The target was the DUF6673 domain-containing protein from Ruthenibacterium.

Target sequence: MATIKVLDTELELDLLDADELEKVDAALQAVEGDAQQDPALSQADNMRKQVGAVRKAFDTIFGEGTGLRVMGEKNHLGVALTAFAQLTDAVQTQRAEFERSISSIKAKYSPNRAQRRAAAKK

Starting nanobody binder, numbered sequentially along its chain: EVQLVESGGGLVQPGGSLRLSCTTSTSIMSDFLMGWYRQAPGKQRELVASILSSGSAYYADSMKGRFTISRDNARNTVFLEMNNLTTEDTAVYYCNAFDVSRLANFKIYWGQGTQVTVSS

Modelled complex:
């Protein structure tokens, strides 16, 4: 379990927990659609839409009200995008650590794949 | 693909100042959130400051008043001016770029880092 900091808020994120991984995957996929610019909306309403999409992602991952606690009430695009970049970085960091752990396990059980391939050619 | 190169790090005495630069391999698009992060030995990488193409900046609370982020879009460069440095500011400083035009991409580009050492 790891503590991450987003803006000035500490949150708990543990992608080795399958339920948390599922929430993160769902939240990040939903941002893709929720934050899409709509040419029928004003610039200000598109900004509110993007800020809202980020706020909702935090609520999905960490629980209702988290987006408000992290980002506040302002529909400020710079704050929202900074928070989202920090979340994205934390997720990528934990995924990289997870993949490194899995690669270490795989190497232990298949340590000489190159040697086996060379032996098979003989 | 975006490549980032930091420079301007080095050894400085406490109370001193440094200006870090981050140059991109392509024009800084209006759609990038640029940021400075740092990582001290044994610590997680932490945000220092971020800046939109508009010049709107966000600073981590611990950095306010001492550090200034700025960008020169015409020169594809982001700066971090650091003043009144202390030994607690010793870290590798990283520049990043986050593509904000398509939140679906989620791509963060990182530089290699530049070392800042504050020591007597």
């Amino acid at each position: 379990m790891a503590t991450i900091k987003v803006l000035d808020t500490e949150l708990e994120l543990d992608l080795l927990d399958a339920d948390e991984l599922e929430k993160v995957d769902a939240a990040l996929q939903a941002v893709e659609g929720d934050a899409q610019q709509d040419p029928a909306l004003s610039q200000a309403d598109n900004m509110r839409k993007q800020v809202g999409a980020v706020r909702k992602a935090f609520d999905t991952i960490f629980g209702e009200g988290t987006g408000l606690r992290v980002m506040g009430e302002k529909n400020h695009l710079g704050v929202a995008l900074t928070a989202f970049a920090q979340l994205t970085d934390a997720v990528q960091t934990q995924r990289a650590e997870f993949e490194r752990s899995i690669s270490s396990i795989k190497a232990k059980y298949s340590p000489n794949r190159a040697q086996r391939r060379a032996a098979a050619k003989k | 693909e975006v490549q980032l190169v930091e420079s301007g790090g080095g050894l400085v005495q406490p109370g001193g100042s440094l200006r870090l630069s981050c140059t991109t391999s392509t024009s800084i698009m209006s759609d990038f959130l640029m940021g400075w992060y740092r990582q001290a030995p044994g610590k997680q990488r932490e945000l220092v400051a971020s800046i939109l193409s508009s010049g709107s900046a966000y600073y981590a609370d611990s950095m306010k008043g001492r550090f200034t982020i700025s960008r020169d879009n015409a020169r594809n460069t982001v700066f971090l001016e650091m003043n009144n440095l202390t030994t607690e500011d010793t870290a590798v400083y990283y520049c990043n770029a986050f593509d904000v035009s398509r939140l679906a991409n989620f791509k963060i580009y990182w530089g290699q880092g530049t070392q800042v050492t504050v020591s007597s």

All structures and effects on binding described here were computed predictions, and none was measured.

In round 1, the CDR2 change S50L in the binder was predicted to weaken binding greatly. The serine had made a hydrogen bond to target T82, whereas with leucine the binder could not be placed reliably on the target. Leucine is larger and has no hydroxyl, so the position probably suited a small polar side chain. The starting design remained the running best.

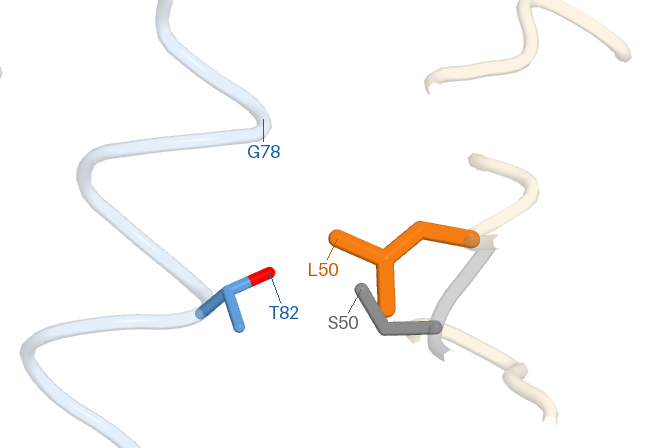
S50L beside target G78 and T82, with the old side chain in gray, the new one in orange and target residues in blue. In every panel, a dashed line is a polar contact in that particular model; the description keeps to bonds found in a majority of the models.

In round 2, the variant with L103F and F106A in CDR3 gave a predicted gain in affinity. Binder F103 kept the leucine's contacts with target V31, A35 and F84, and added packing on L81 and a backbone hydrogen bond to E32. Binder F106 had lain against target L28, V31 and F84, with a backbone hydrogen bond to Q92, while the alanine only grazed F84, T88 and Q92. The loop may have fitted these helices better with its ring relocated, though neither change was tested alone. Both were carried forward.

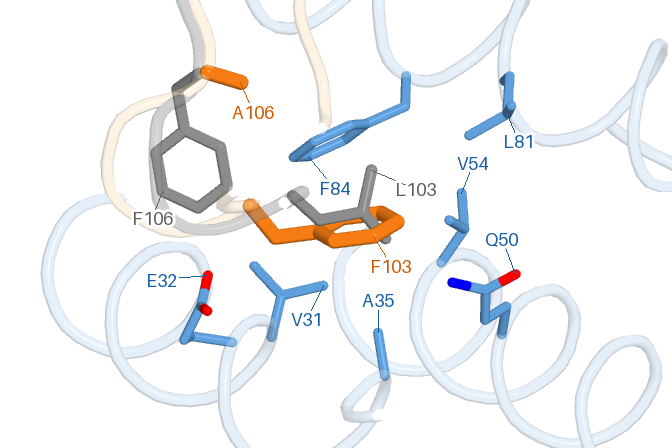
L103F and F106A, with target residues including V31, E32, A35, L81 and F84.

In round 3, F98E in CDR3 made predicted binding much weaker. The phenylalanine had covered target F84, A85 and T88, but glutamate reached only A85. Putting a charge on this largely nonpolar stretch of helix was probably costly, as was losing the ring. New contacts from binder Y58 and D61 to target D8 did not compensate, and F98 stayed.

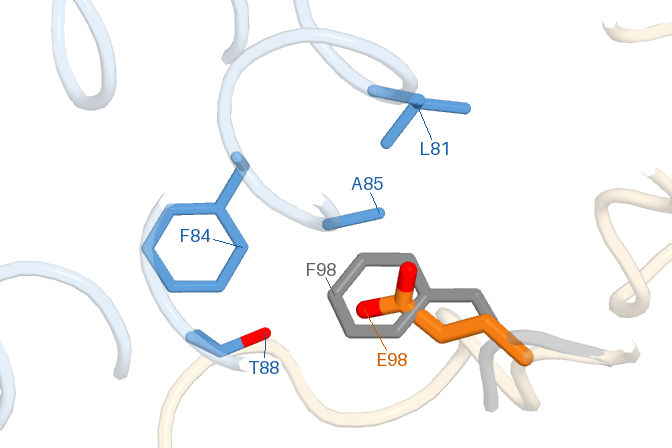
F98E with target L81, F84, A85 and T88.

Round 4 combined Y58W, F98W and I108V, which appeared to leave predicted affinity far lower. In CDR2, W58 kept the tyrosine's contacts with target L7 and V79 and added D8. In CDR3, W98 still met target F84 and A85 but exchanged T88 for L81. The shorter V108 only brushed target A85 and D89, and framework W110 lost its packing on D89. Poorer coverage of D89 or awkwardly large rings could have been responsible, and none of the changes was kept.

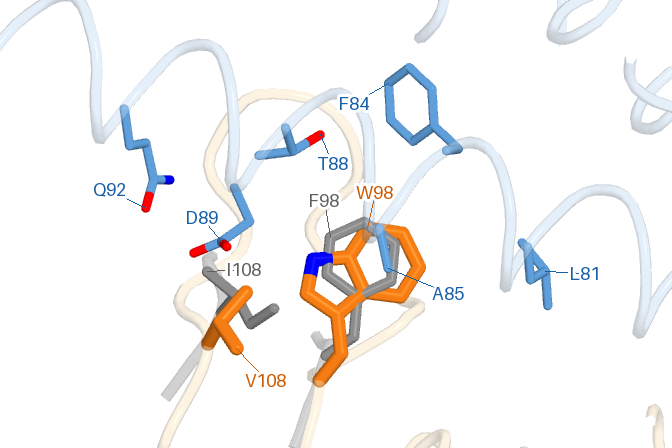
F98W and I108V with target L81, F84, A85, T88, D89 and Q92.

Upon S56D in round 5, the complex was predicted to form about as readily as before. This CDR2 serine had scarcely reached H76, in a target loop. Aspartate made a hydrogen bond to it, and binder A106 gained a backbone hydrogen bond to target Q92. A bond at an interface's edge often earns little because water can satisfy the same groups, which may have applied here. The running best kept S56.

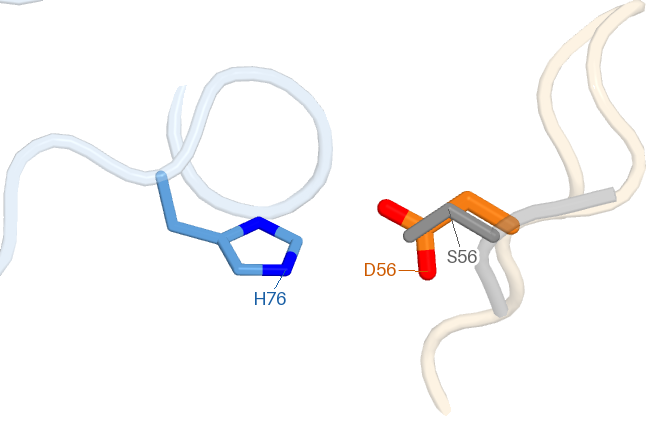
S56D beside target H76.

In round 6, the CDR2 change S50N weakened modelled binding. Asparagine preserved the hydrogen bond to target T82, but binder L33 lost its packing on that residue. The bond alone thus seemed insufficient, and the larger side chain may have disturbed the fit around the threonine. Serine was retained.

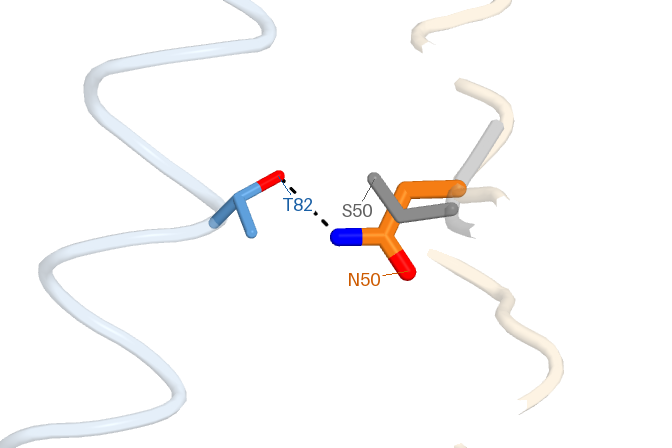
S50N beside target T82.

In round 7, the variant with L52Y, Y58S and V100W showed a large loss in predicted affinity. Binder L52 had rested on target G78, Y58 on target L7 and V79, and V100 on target L81. The variant had no dependable binding position from which to read new contacts. Crowding from the two added rings and removal of the ring at 58 were both plausible causes. All three changes were dropped.

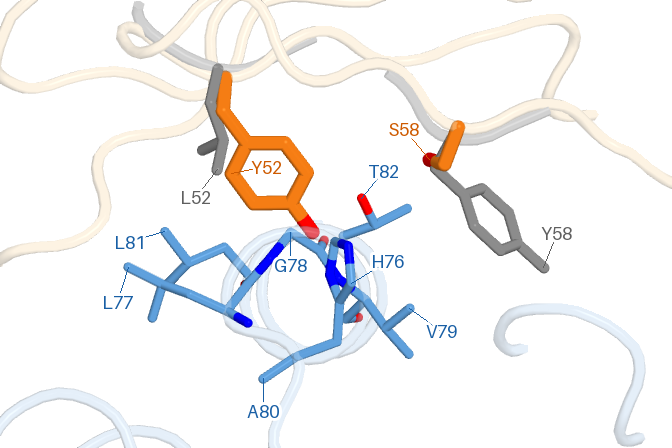
L52Y and Y58S, with the variant laid onto the earlier design's pose beside target H76 through T82.

In round 8, I108H in CDR3 made predicted binding stronger. Isoleucine had packed only against target D89. Histidine lay against A85, T88 and D89, and formed hydrogen bonds to T88 and the backbone of A85. A ring that both packs and bonds seemed well matched to this partly polar section of helix. Elsewhere, binder R102 gained a salt bridge to target E32, while binder L47 lost contact with target T82. H108 joined the running best.

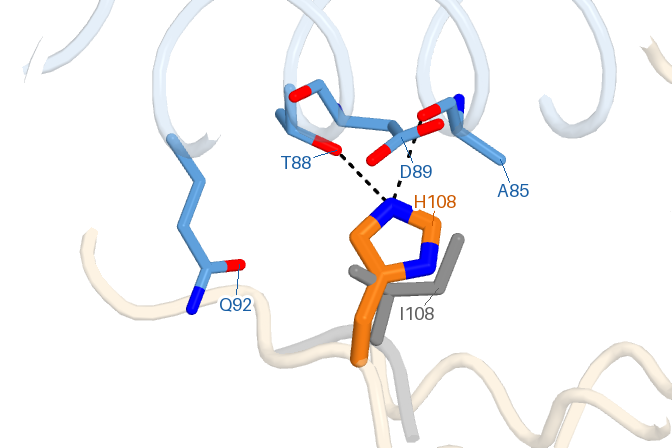
I108H with target A85, T88, D89 and Q92.

Round 9 paired L33I in CDR1 with F98Y, and it seemed to leave modelled affinity much lower. Binder L33 had touched target L81 and T82, but isoleucine, which branches nearer the backbone, kept only L81. Binder Y98 held target F84 and A85 but lost T88. Binder V100 also came off target F84, although binder F103 gained packing on target E32. These conservative changes apparently disturbed a close fit, in unknown shares, and neither was kept.

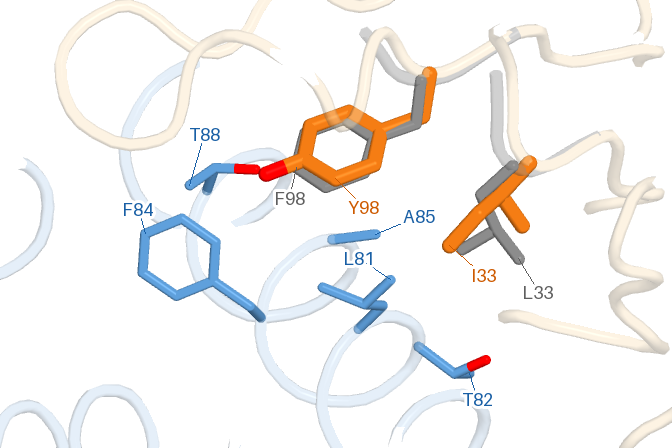
L33I and F98Y with target L81, T82, F84, A85 and T88.

With S56N in round 10, the complex was expected to form about as readily as with the running best. Serine had lightly touched target H76, and asparagine did little more, skimming H76 and G78. This fitted a peripheral role for the position, and the change was not adopted.

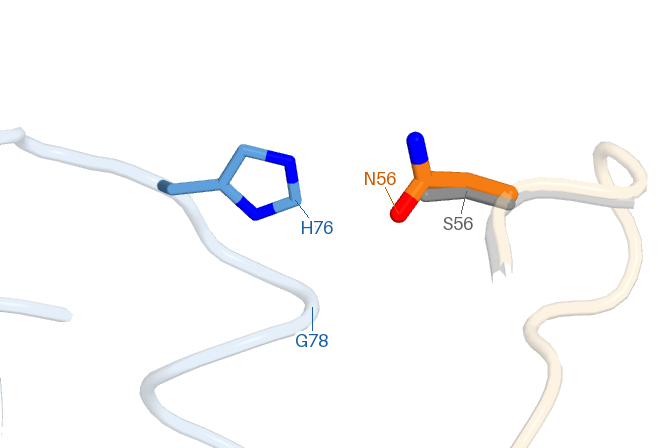
S56N with target H76 and G78.

In round 11, the binder changes L33D, R102S and A104R were predicted to weaken binding sharply. D33 gave up the leucine's packing on target L81 and T82, leaving only a faint contact with L81. At binder position 102, the salt bridge to target E32 became a hydrogen bond. R104 made the same packing and backbone hydrogen bond to E32 as alanine had, with no replacement salt bridge. Lost nonpolar packing and lost charge pairing could both have contributed, and the running best stood.

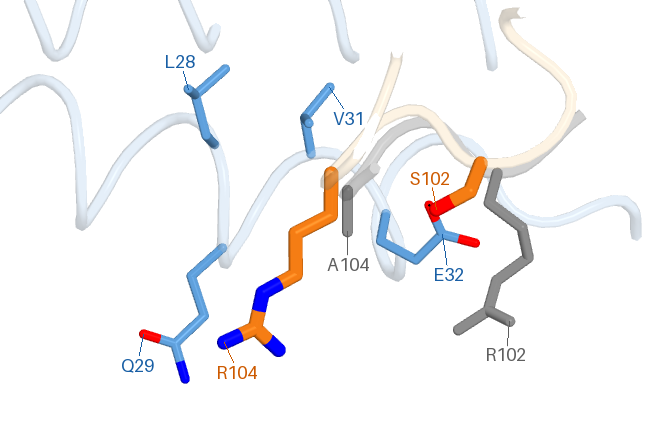
R102S and A104R with target L28, Q29, V31 and E32.

In round 12, the variant with F32Y, S56D and F103L came out roughly level in predicted affinity. Binder position 32 had no stable target contact with either ring, and D56 only skimmed target H76 and G78. L103 kept target V31, F84 and the backbone hydrogen bond to E32 but lost A35 and L81, while binder V100 lost target F84. The contacts did not explain why thinner packing cost so little. The running best was unchanged.

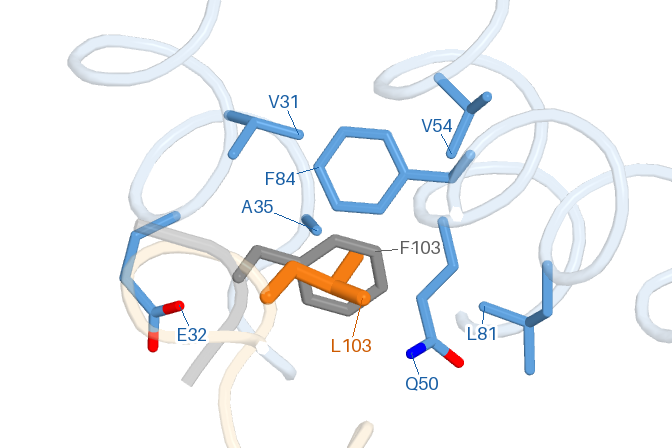
F103L with target residues including V31, E32, A35, L81 and F84.

In round 13, S50H and F103Y together made predicted binding weaker. Binder H50 pressed against target T82 without the serine's hydrogen bond. Binder Y103 kept the phenylalanine's contacts and added a hydrogen bond to the target's Q50. Binder R102 gained packing on target E32, but L52 came away from target G78 and H108 lost its hydrogen bond to target T88. Earlier results made extra bulk at binder position 50 the likelier cause, although it was not isolated here. Both changes were discarded.

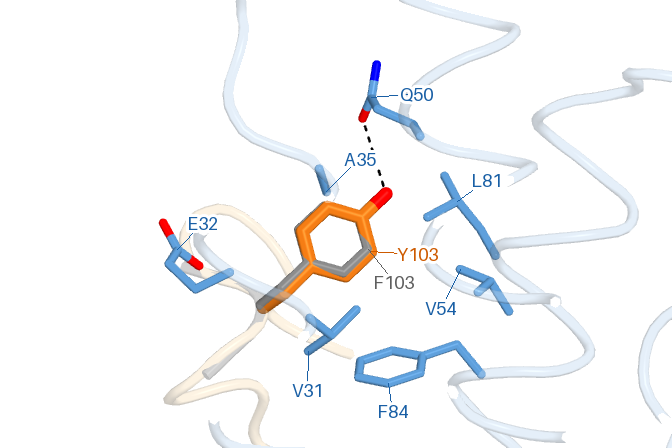
F103Y with target residues including V31, E32, A35, Q50, L81 and F84.

Round 14 brought S50Q, F98Y and H108L, which appeared to leave computed affinity far lower. The binder could not be positioned with confidence, so its new contacts were unknown. The changes enlarged the side chain that had bonded to target T82, added a hydroxyl to the ring facing F84 and A85, and removed the side chain that had bonded to T88. Any of these could have mattered, and none was carried forward.

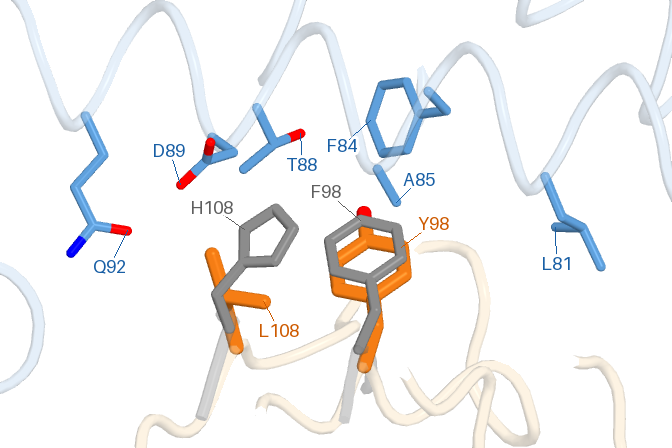
F98Y and H108L with target L81, F84, A85, T88, D89 and Q92.

When S56D was tried alone again in round 15, now in a binder carrying H108, the modelled complex formed about as readily as before. Aspartate again turned a glancing contact with target H76 into a hydrogen bond, and binder R102 gained packing on target E32. These additions brought no clear benefit, and the running best kept its serine.

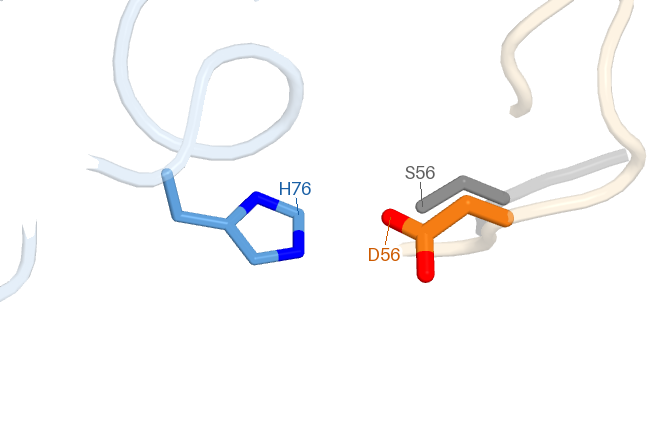
S56D next to target H76.

In round 16, the variant with S56D, F103L and N105K gave a predicted gain in affinity. D56 just reached target H76 and G78. L103 packed on target V31, L81 and F84, without the phenylalanine's contact with A35 or backbone hydrogen bond to E32. K105 grazed target Q92, where asparagine had made no lasting contact. Binder A106 gained packing on target T88 and a backbone hydrogen bond to Q92, while binder F98 and V100 lost target T88 and F84, respectively.

Round 12 had shared S56D and F103L without a gain, which pointed toward N105K, perhaps acting through a resettling of CDR3. That round had also included F32Y, however, so the lysine's effect was not isolated. All three changes of round 16 were kept.

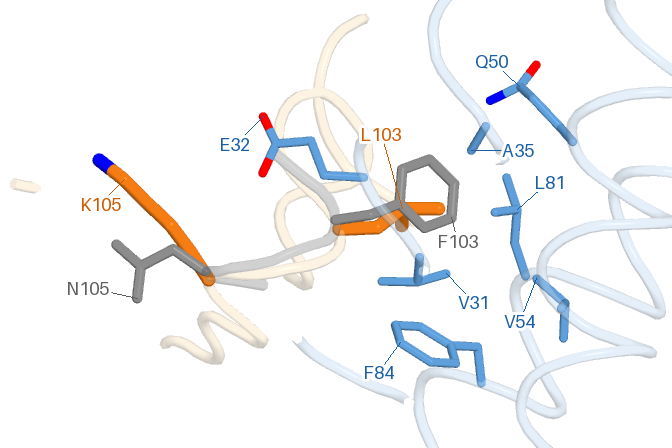
F103L and N105K, with target residues including V31, E32, A35, L81 and F84.

This design was the best overall, with a confidently modelled interface and far better predicted binding than the start. It carried S56D, N105K, F106A and I108H, with position 103 back at its original leucine.

Final binder sequence: EVQLVESGGGLVQPGGSLRLSCTTSTSIMSDFLMGWYRQAPGKQRELVASILSSGDAYYADSMKGRFTISRDNARNTVFLEMNNLTTEDTAVYYCNAFDVSRLAKAKHYWGQGTQVTVSS

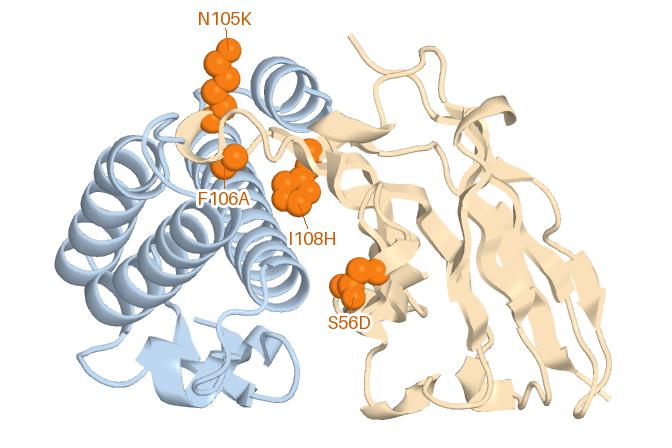
The whole final complex, with the target in pale blue, the binder in pale orange and the side chains that differ from the start as orange spheres.

Taken together, the predictions favored a binder that covered the target's helical surface from G78 to Q92 and reached across to V31 and E32. The nonpolar center called for closely fitting hydrophobic side chains: binder F98 on target F84 and A85, L33 on target L81 and T82, and leucine or phenylalanine at 103 on target V31, L81 and F84. Binder L52, Y58 and V100 extended that packing, though they were changed only in combinations.

Around this center, the predictions favored a small serine at binder position 50 to bond with target T82, and a histidine at 108 to pack and bond along target A85, T88 and D89. The best design also had a small alanine at 106 whose backbone bonded to target Q92, and salt bridges from binder R102 and R45 to target E32 and D89, respectively. Binder position 56 accepted serine, aspartate or asparagine about equally. The clearest things to avoid were a larger side chain at 50 and a negative charge at 98. Combinations that enlarged the ring at 98 or replaced L33 or Y58 were also predicted to bind much more weakly.